# Tuning a nanobody against PqqD

The target is coenzyme PQQ synthesis protein D (PqqD) from Nocardiopsaceae.

Target sequence: MHSRHLAPVLDNAEEGSLLDSVYQHGDTMFNVPQMNRIKRELARIRDAHPDLRTSVEVLEILIDKAVLDRGYLWISGD

Starting nanobody, numbered sequentially like the target: QVQLVESGGGLVQAGGSLRLSCAASGRTFSIYIIGWFRQAPGKEREFVAAISWGNGNPYYADSVKGRFTISRDNAKNTVYLQMNSLKPEDTAVYYCAATTARIVNSGDEDAWYWGQGTQVTVSS

The two are predicted to dock like this:
């Protein structure tokens, strides 16, 4: 049940960021280097929007597991 | 809730081609991503290729880019993996997989529905 945490975070993504690209392209797959960039984007969102701390943390856990497994992450925009 | 049935596996010589099919049934309208993983003996299951159910965008692991093509037949709820320029290292059981989760990682096997697998063997 990660979907409810995703939308608030995407709504607050910086223009031009990787998280912002989900809205531009619909579905997006991210590799490990891109996932590490997303973690930095998530940290900035948390700093700017403390009310999103729990949602950011849920996403960070999912990303950390994908990085550990040397896997991929898919985020569907719509 | 989603059922996946693979077909099209077999034995093929190196340099050859093979086309895998995956028929999806059940609550297919809930699928976000559908595609293929593979597992060789003694190795971990690895992502191969996937396609977005909604917009048709394809995704490929680096090891198969340029050789494999994923496509979808909307009328049949079927996904195809065209495998060209096959190498012995492509030998594996190929699994169709689909997710109904909006965010998913390739290593979270519980977030995917899995087919039964189809054997692909590439001889040298």
């Amino acid at each position: 049940m990660h979907s409810r945490h995703l939308a608030p975070v995407l709504d607050n993504a910086e223009e031009g960021s990787l998280l912002d690209s989900v809205y531009q392209h619909g579905d997006t797959m991210f590799n490990v280097p891109q996932m590490n960039r997303i973690k930095r984007e998530l940290a900035r969102i948390r700093d700017a929007h403390p009310d999103l701390r729990t949602s950011v943390e849920v996403l960070e856990i999912l990303i950390d597991k994908a990085v550990l497994d040397r896997g991929y992450l898919w985020i569907s925009g719509d | 809730q989603v059922q996946l049935v693979e077909s099209g596996g077999g034995l093929v010589q190196a340099g050859g081609s093979l086309r895998l099919s995956c028929a999806a049934s059940g609550r297919t309208f809930s699928i976000y991503i559908i595609g293929w993983f593979r597992q060789a003996p003694g190795k971990e299951r690895e992502f191969v290729a996937a396609i977005s159910w909604g917009n048709g965008n394809p995704y490929y692991a680096d090891s198969v880019k340029g050789r494999f093509t994923i496509s979808r037949d909307n009328a049949k709820n079927t996904v195809y993996l065209q495998m060209n320029s096959l190498k012995p290292e492509d030998t594996a059981v190929y699994y169709c997989a689909a997710t109904t989760a909006r965010i998913v990682n390739s290593g979270d096997e519980d977030a995917w529905y899995w087919g039964q697998g189809t054997q692909v063997t590439v001889s040298s």

Every structure and binding effect here is computed, not measured.

## Mutant 1

The nanobody takes two swaps: Ser52 to Asp in CDR2 and Gly107 to Pro in CDR3. Ser52 hydrogen-bonds to target Asp27, while Gly107 grazes target Lys65 and Asp69.

The prediction is that the pair weakens binding sharply, so the starting design remains the parent. No reliable pose emerges. Asp52 may repel Asp27, and proline may strain the loop.

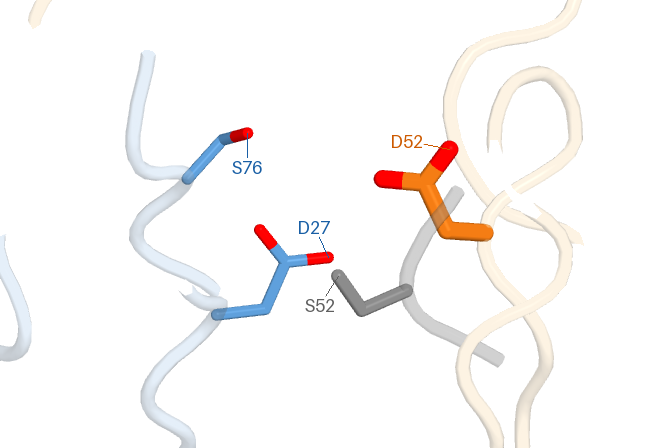
Ser52 to Asp with target Asp27 and Ser76; close-ups show old side chains gray, new ones orange and target residues blue. Here and below, any dashes link polar atoms that lie close in one sampled model; the text follows the consensus of the predictions, so the two can differ.

## Mutant 2

The swaps are Ile33 to Thr, Tyr59 to Asp and Ser106 to Ala. All three original residues touch target Trp74. Tyr59 also lies against target Thr28 and Met29 and bonds to Asp27's backbone, while Ser106 bonds to target Tyr72's backbone.

Relative to the parent, the predicted interaction is much weaker. The complex has no dependable model, perhaps because the smaller side chains uncover Trp74.

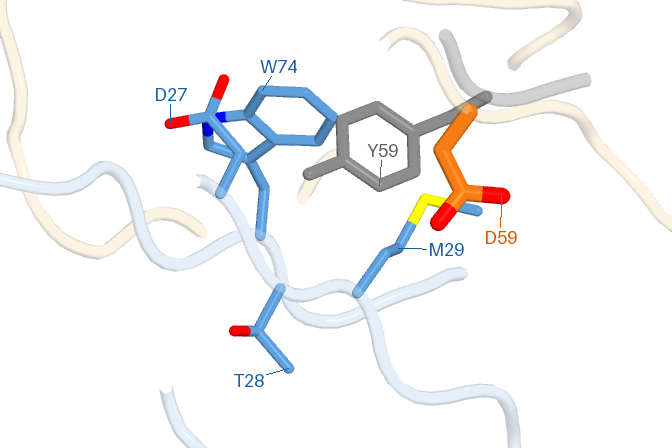
Tyr59 to Asp with target Asp27, Thr28, Met29 and Trp74.

## Mutant 3

Here Tyr32 to Gln, Asn57 to Thr and Ile103 to Gly are examined. Tyr32 rests on target Ser76, Asn57 brushes target His25 and Asp27, and Ile103 nestles among target His2, Leu6, Leu62, Leu73 and Ile75.

Modelled binding is greatly diminished, and the pose becomes uncertain. Glycine would leave that largely hydrophobic pocket empty, making it the likeliest culprit.

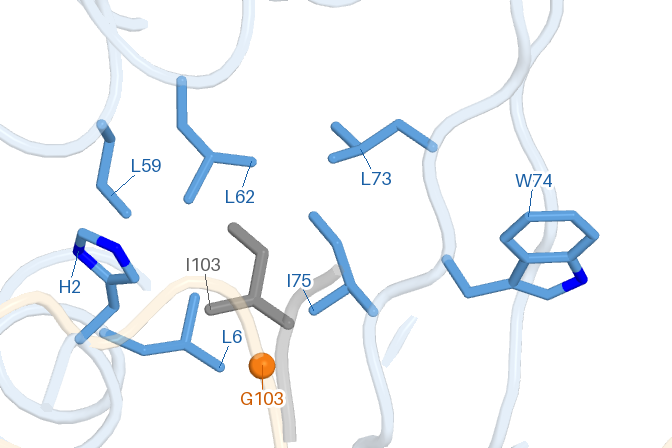
Ile103 to Gly, overlaid on the parent's pose, with target Leu6, Leu62, Leu73 and Ile75.

## Mutant 4

Asn55 to Asp changes a residue skimming target His25, Gly26 and Asp27. Ser106 to Glu changes one touching target Tyr72 and Trp74.

Predicted affinity is severely compromised, with no trustworthy pose. Asp55 would bring negative charge toward Asp27, and glutamate may be too long for position 106.

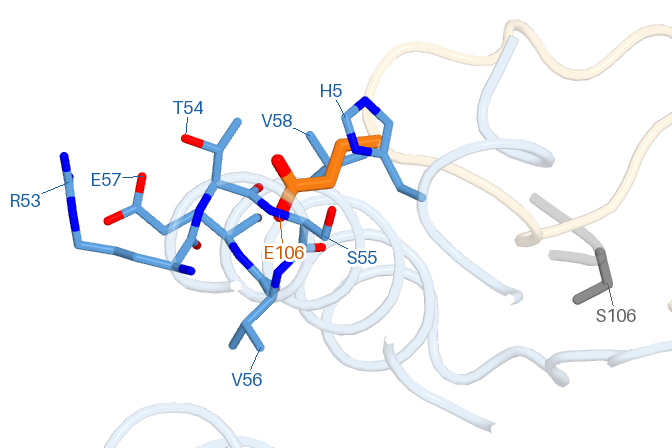
Ser106 to Glu, overlaid on the parent's pose, with target His5 and Arg53 through Val58.

## Mutant 5

Asn55 to Arg, at the interface's edge, accompanies Val104 to Asp. Val104 lies against target Trp74, and their backbones hydrogen-bond.

All told, this mutant is expected to bind far more weakly. Its placement is unresolved. Burying a carboxylate against a tryptophan is probably costly, though the arginine's effect cannot be separated.

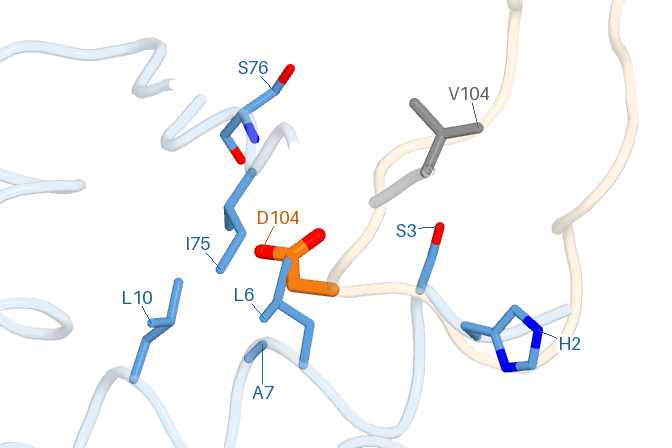
Val104 to Asp, overlaid on the parent's pose, with target Leu6, Ile75 and Ser76.

## Mutant 6

Ile103 to Val shortens the side chain in the target's hydrophobic pocket. Ser106 to Arg puts a long, charged one beside target Tyr72 and Trp74.

Together they are predicted to weaken binding drastically. No credible pose results. Valine may underfill the pocket, or arginine may crowd the rings.

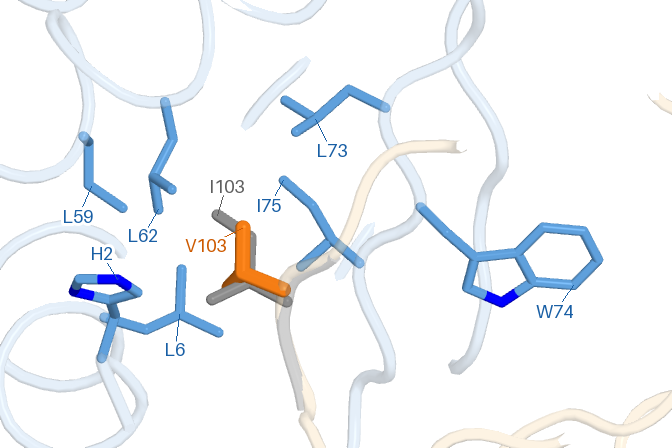
Ile103 to Val with target His2, Leu6, Leu62, Leu73 and Ile75.

## Mutant 7

Val104 to Ile and Ser106 to Leu enlarge two residues that touch target Trp74 and pair with the target's strand through their backbones.

Against the parent, the computed interaction is much weaker, and the pose is again undetermined. Backbone pairing demands a close approach, which extra bulk may prevent.

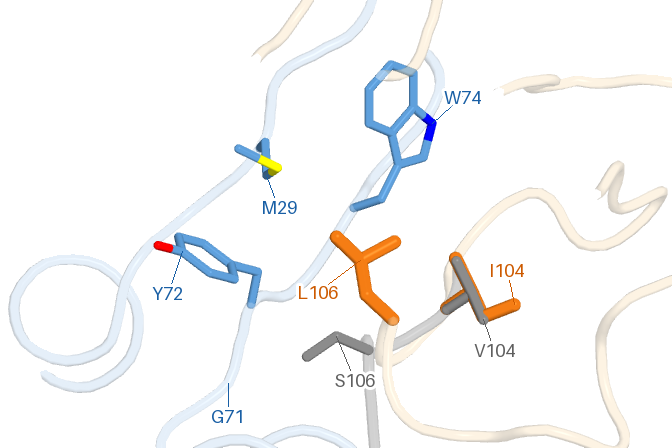
Ser106 to Leu and Val104 to Ile with target Met29, Tyr72 and Trp74.

## Mutant 8

This mutant combines Tyr32 to Phe, Arg102 to Asn and Asn105 to Thr. Tyr32 touches target Ser76. Arg102 leans on target Leu6 and bonds to the Ser76 and Gly77 backbone. Asn105 bonds to target Leu62's backbone and touches Ala66.

Predicted binding is greatly enhanced, and this becomes the parent. Phe32 spreads over target Asp27, Trp74, Ile75 and Ser76. Asn102 keeps the backbone pairing with Ser76 and meets target Ser3, while Thr105 fits against target Leu62, Ala66 and Leu73. The nanobody's Asn55 also gains a hydrogen bond to Asp27. Threonine's methyl plausibly suits its nonpolar surroundings, but no swap can be credited alone.

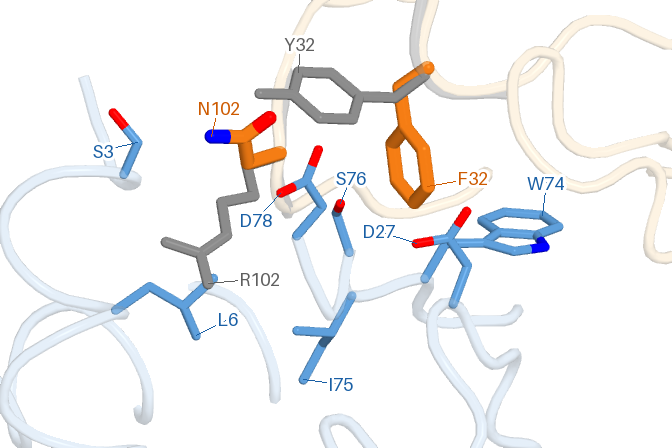
Arg102 to Asn and Tyr32 to Phe with target Ser3, Leu6, Asp27, Trp74 and Ser76.

## Mutant 9

Asn55 to Arg replaces that hydrogen-bond partner of target Asp27. Gly107 to Val adds a side chain where glycine only grazes target Asp69.

Predicted affinity is improved, and both swaps carry forward. Arg55 lies along target Gly26 and forms a salt bridge with Asp78, while Val107 covers target Lys65, Ala66 and Asp69. The nanobody's Asn57 and Tyr59 now bond to Asp27, though Thr105 loses Leu73. Charge pairing and added packing may both help. Arg55's success here points toward Asp104 as the trouble in mutant 5, although the parents differ.

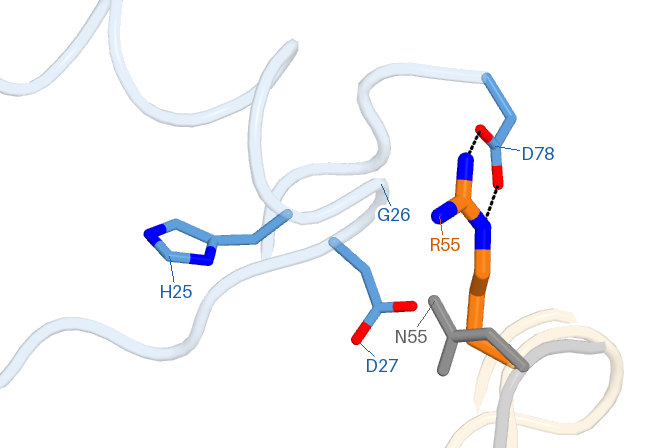
Asn55 to Arg with target His25, Gly26, Asp27 and Asp78.

## Mutant 10

Val104 to Phe enlarges the residue against target Trp74, and Val107 to Ile the one against target Lys65, Ala66 and Asp69.

Overall, the mutant is predicted to bind far more weakly and is dropped. It finds no convincing pose. As in mutant 7, position 104 may lack room for anything larger than valine.

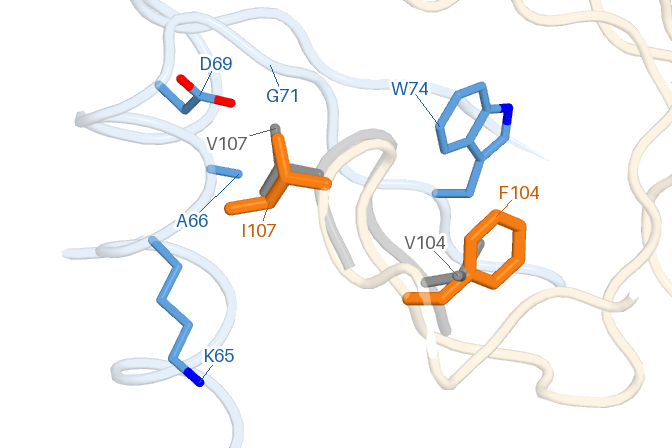
Val107 to Ile and Val104 to Phe with target Lys65, Ala66, Asp69 and Trp74.

## Mutant 11

Asn57 to Tyr changes a residue bonded to target Asp27 and the His25 backbone. Val107 to Lys changes the one covering target Lys65, Ala66 and Asp69.

The expectation is that binding weakens greatly, so the parent stays. Tyr57 holds no lasting contact, Lys107 touches target Asp69 and Gly71 without a salt bridge, and the nanobody's Arg55 switches from Asp78 to Asp27. Lost hydrogen bonds and lost helix packing are both plausible causes.

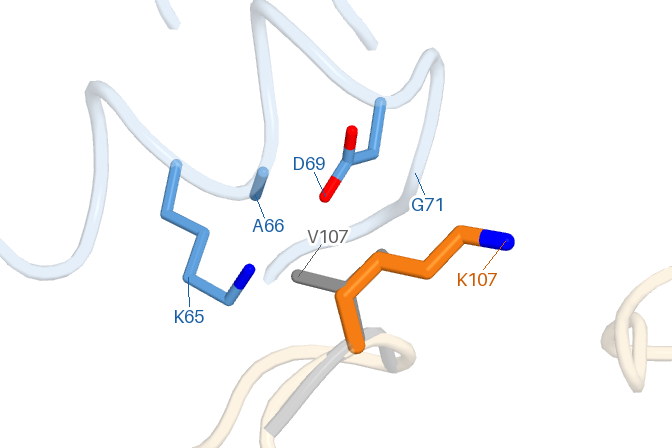
Val107 to Lys with target Lys65, Ala66, Asp69 and Gly71.

## Mutant 12

Phe32 to Lys replaces the ring spanning target Asp27, Trp74, Ile75 and Ser76. Ser106 to Thr adds a methyl to the residue that touches target Trp74 and bonds to Tyr72's backbone.

Relative to the parent, the predicted interaction is stronger, and both swaps are kept. Lys32 touches only Trp74. Thr106 retains the hydrogen bonds and now rests against Tyr72, which the nanobody's framework residues Ala61 and Asp62 also reach. Its Asn102 shifts from target Ser3 toward Ser76, and its Phe47 leaves Trp74. Unlike earlier replacements at 106, threonine preserves a small hydroxyl side chain, which may be what matters. The contacts do not show why lysine would help.

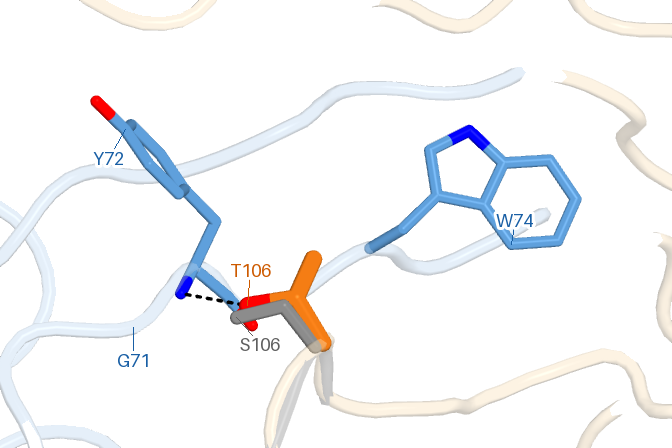
Ser106 to Thr with target Gly71, Tyr72 and Trp74.

## Mutant 13

Next come Arg55 to Gln and Thr105 to Pro. Arg55 pairs with target Asp78, and Thr105 sits against target Leu62 and Ala66.

Computed binding is sharply diminished, leaving the parent in place. Gln55 touches target Gly26 and Asp27 but cannot form a salt bridge. Pro105 trades Ala66 for Leu73, and the nanobody's Val107 also loses Ala66, suggesting a displaced loop.

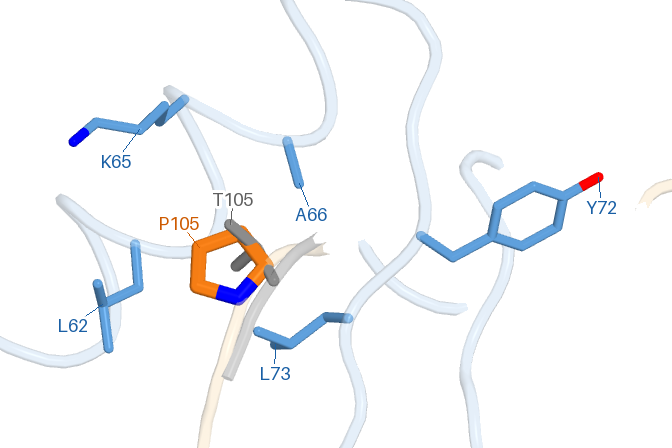
Thr105 to Pro with target Leu62, Ala66 and Leu73.

## Mutant 14

The swaps are Asn57 to Arg, Tyr59 to Asn and Thr105 to Tyr. Asn57 and Tyr59 hydrogen-bond across target His25, Asp27 and Thr28, while Thr105 touches target Leu62 and Ala66.

Predicted affinity is badly compromised, so none is kept. Arg57 bonds to His25 and Asn59 still touches target Met29 and Trp74, but neither bonds to Asp27. Tyr105 adds target Lys65 and Leu73, while the nanobody's Ala61 and Asp62 leave Tyr72. The extra packing apparently cannot repay those losses.

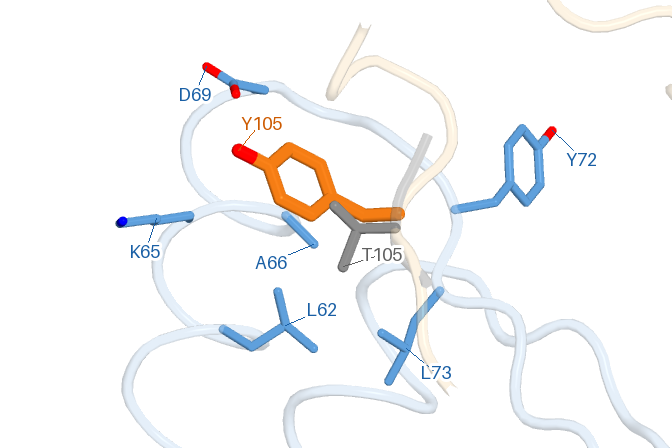
Thr105 to Tyr with target Leu62, Lys65, Ala66 and Leu73.

## Mutant 15

Lys32 to Phe and Asn102 to Arg restore earlier residues. Lys32 touches target Trp74, and Asn102 pairs with target Ser76.

On balance, this mutant is modelled to bind far more weakly and is set aside. Phe32 now reaches only Ser76. Arg102 regains target Leu6, but the nanobody's Asn57 loses His25 and Asp27. Since Phe32 was accepted alongside Asn102, arginine may be the problem, perhaps by shifting the pose.

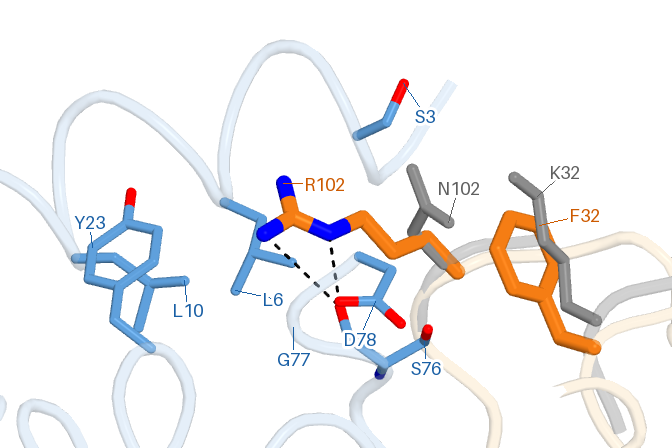
Asn102 to Arg and Lys32 to Phe with target Ser3, Leu6 and Ser76.

## Mutant 16

Tyr59 to Arg joins Ile103 to Leu and Thr105 to Val. Tyr59 bonds to target Asp27 and Thr28, Ile103 fills the hydrophobic pocket, and Thr105 touches target Leu62 and Ala66.

The set is predicted to weaken binding greatly, and the parent stands. Arg59 keeps target Met29 and Trp74 but loses the hydrogen bonds, and the nanobody's Asn57 also releases Asp27. Leu103 exchanges target Leu73 for Leu59, while Val105 picks up Leu73. The disrupted bonding around Asp27 seems the clearest cost.

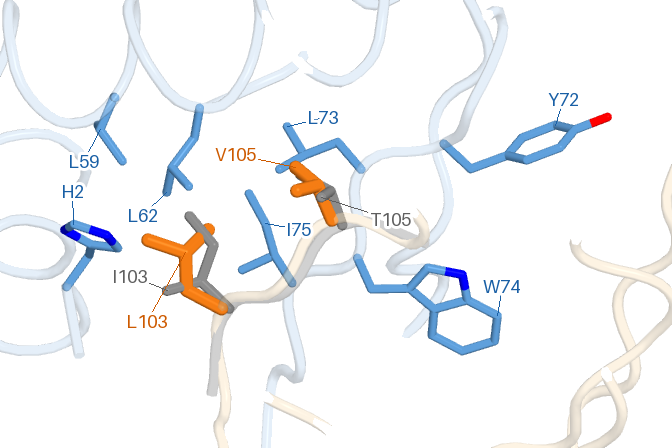
Ile103 to Leu and Thr105 to Val with target Leu59, Leu62, Leu73 and Ile75.

## Mutant 17

Ser52 to Arg, Ile103 to Lys and Val107 to Arg add positive charge. Ser52 bonds to target Asp27, Ile103 occupies the pocket, and Val107 covers target Lys65, Ala66 and Asp69.

Compared with the parent, the expected interaction is far weaker, and no pose can be trusted. Burying lysine among leucines is probably costly, and the arginines may be too large despite nearby aspartates.

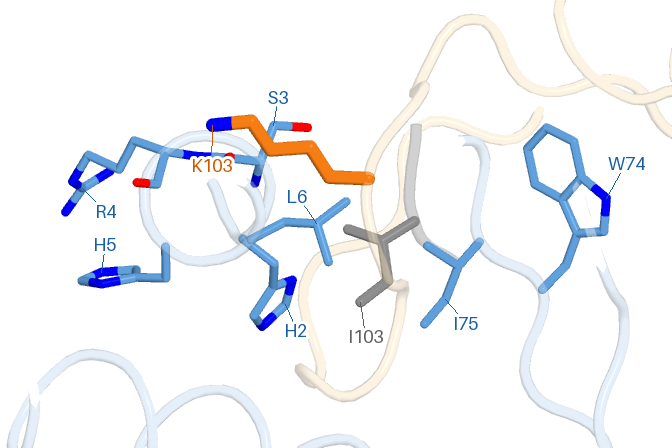
Ile103 to Lys, overlaid on the parent's pose, with target His2, Leu6 and Ile75.

## What PqqD wants from a binder

The best design is mutant 12: QVQLVESGGGLVQAGGSLRLSCAASGRTFSIKIIGWFRQAPGKEREFVAAISWGRGNPYYADSVKGRFTISRDNAKNTVYLQMNSLKPEDTAVYYCAATTANIVTTVDEDAWYWGQGTQVTVSS

It carries Lys32, Arg55, Asn102, Thr105, Thr106 and Val107. Its interface is confidently modelled, and its predicted binding far exceeds the starting design's.

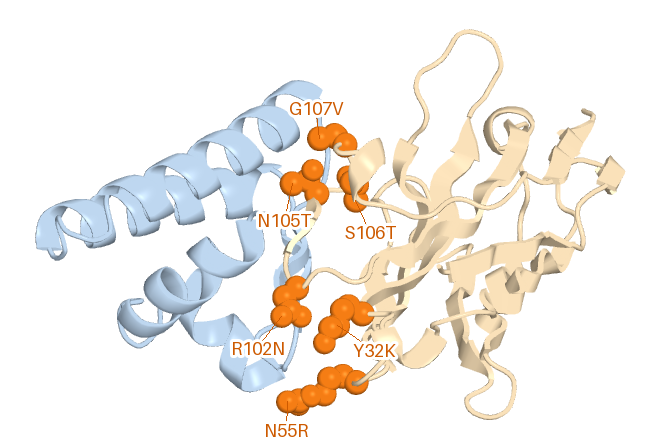
The final complex, with the target pale blue, the nanobody pale orange and side chains changed from the start as orange spheres.

Because swaps always came in groups, these preferences are inferences. The predictions favor a CDR3 whose residues 102, 104 and 106 pair backbones with target Ser76, Trp74 and Tyr72. Compact side chains suit it: asparagine at 102, valine at 104 and 107, threonine at 105 and a small hydroxyl at 106. Ile103 fills the neighboring hydrophobic pocket.

In CDR2, they favor Ser52, Asn57 and Tyr59 hydrogen-bonding to target Asp27, with a positive Arg55 reaching Asp78. The nanobody's Lys32, Ile33 and Tyr59 cover target Trp74, while its framework meets Met29 and Tyr72.

They disfavor acids near target Asp27, charge or lost volume at 103, extra bulk at 104, large residues at 106 and proline in this stretch of CDR3. Added contacts seem not to pay when they cost the hydrogen bonds around Asp27.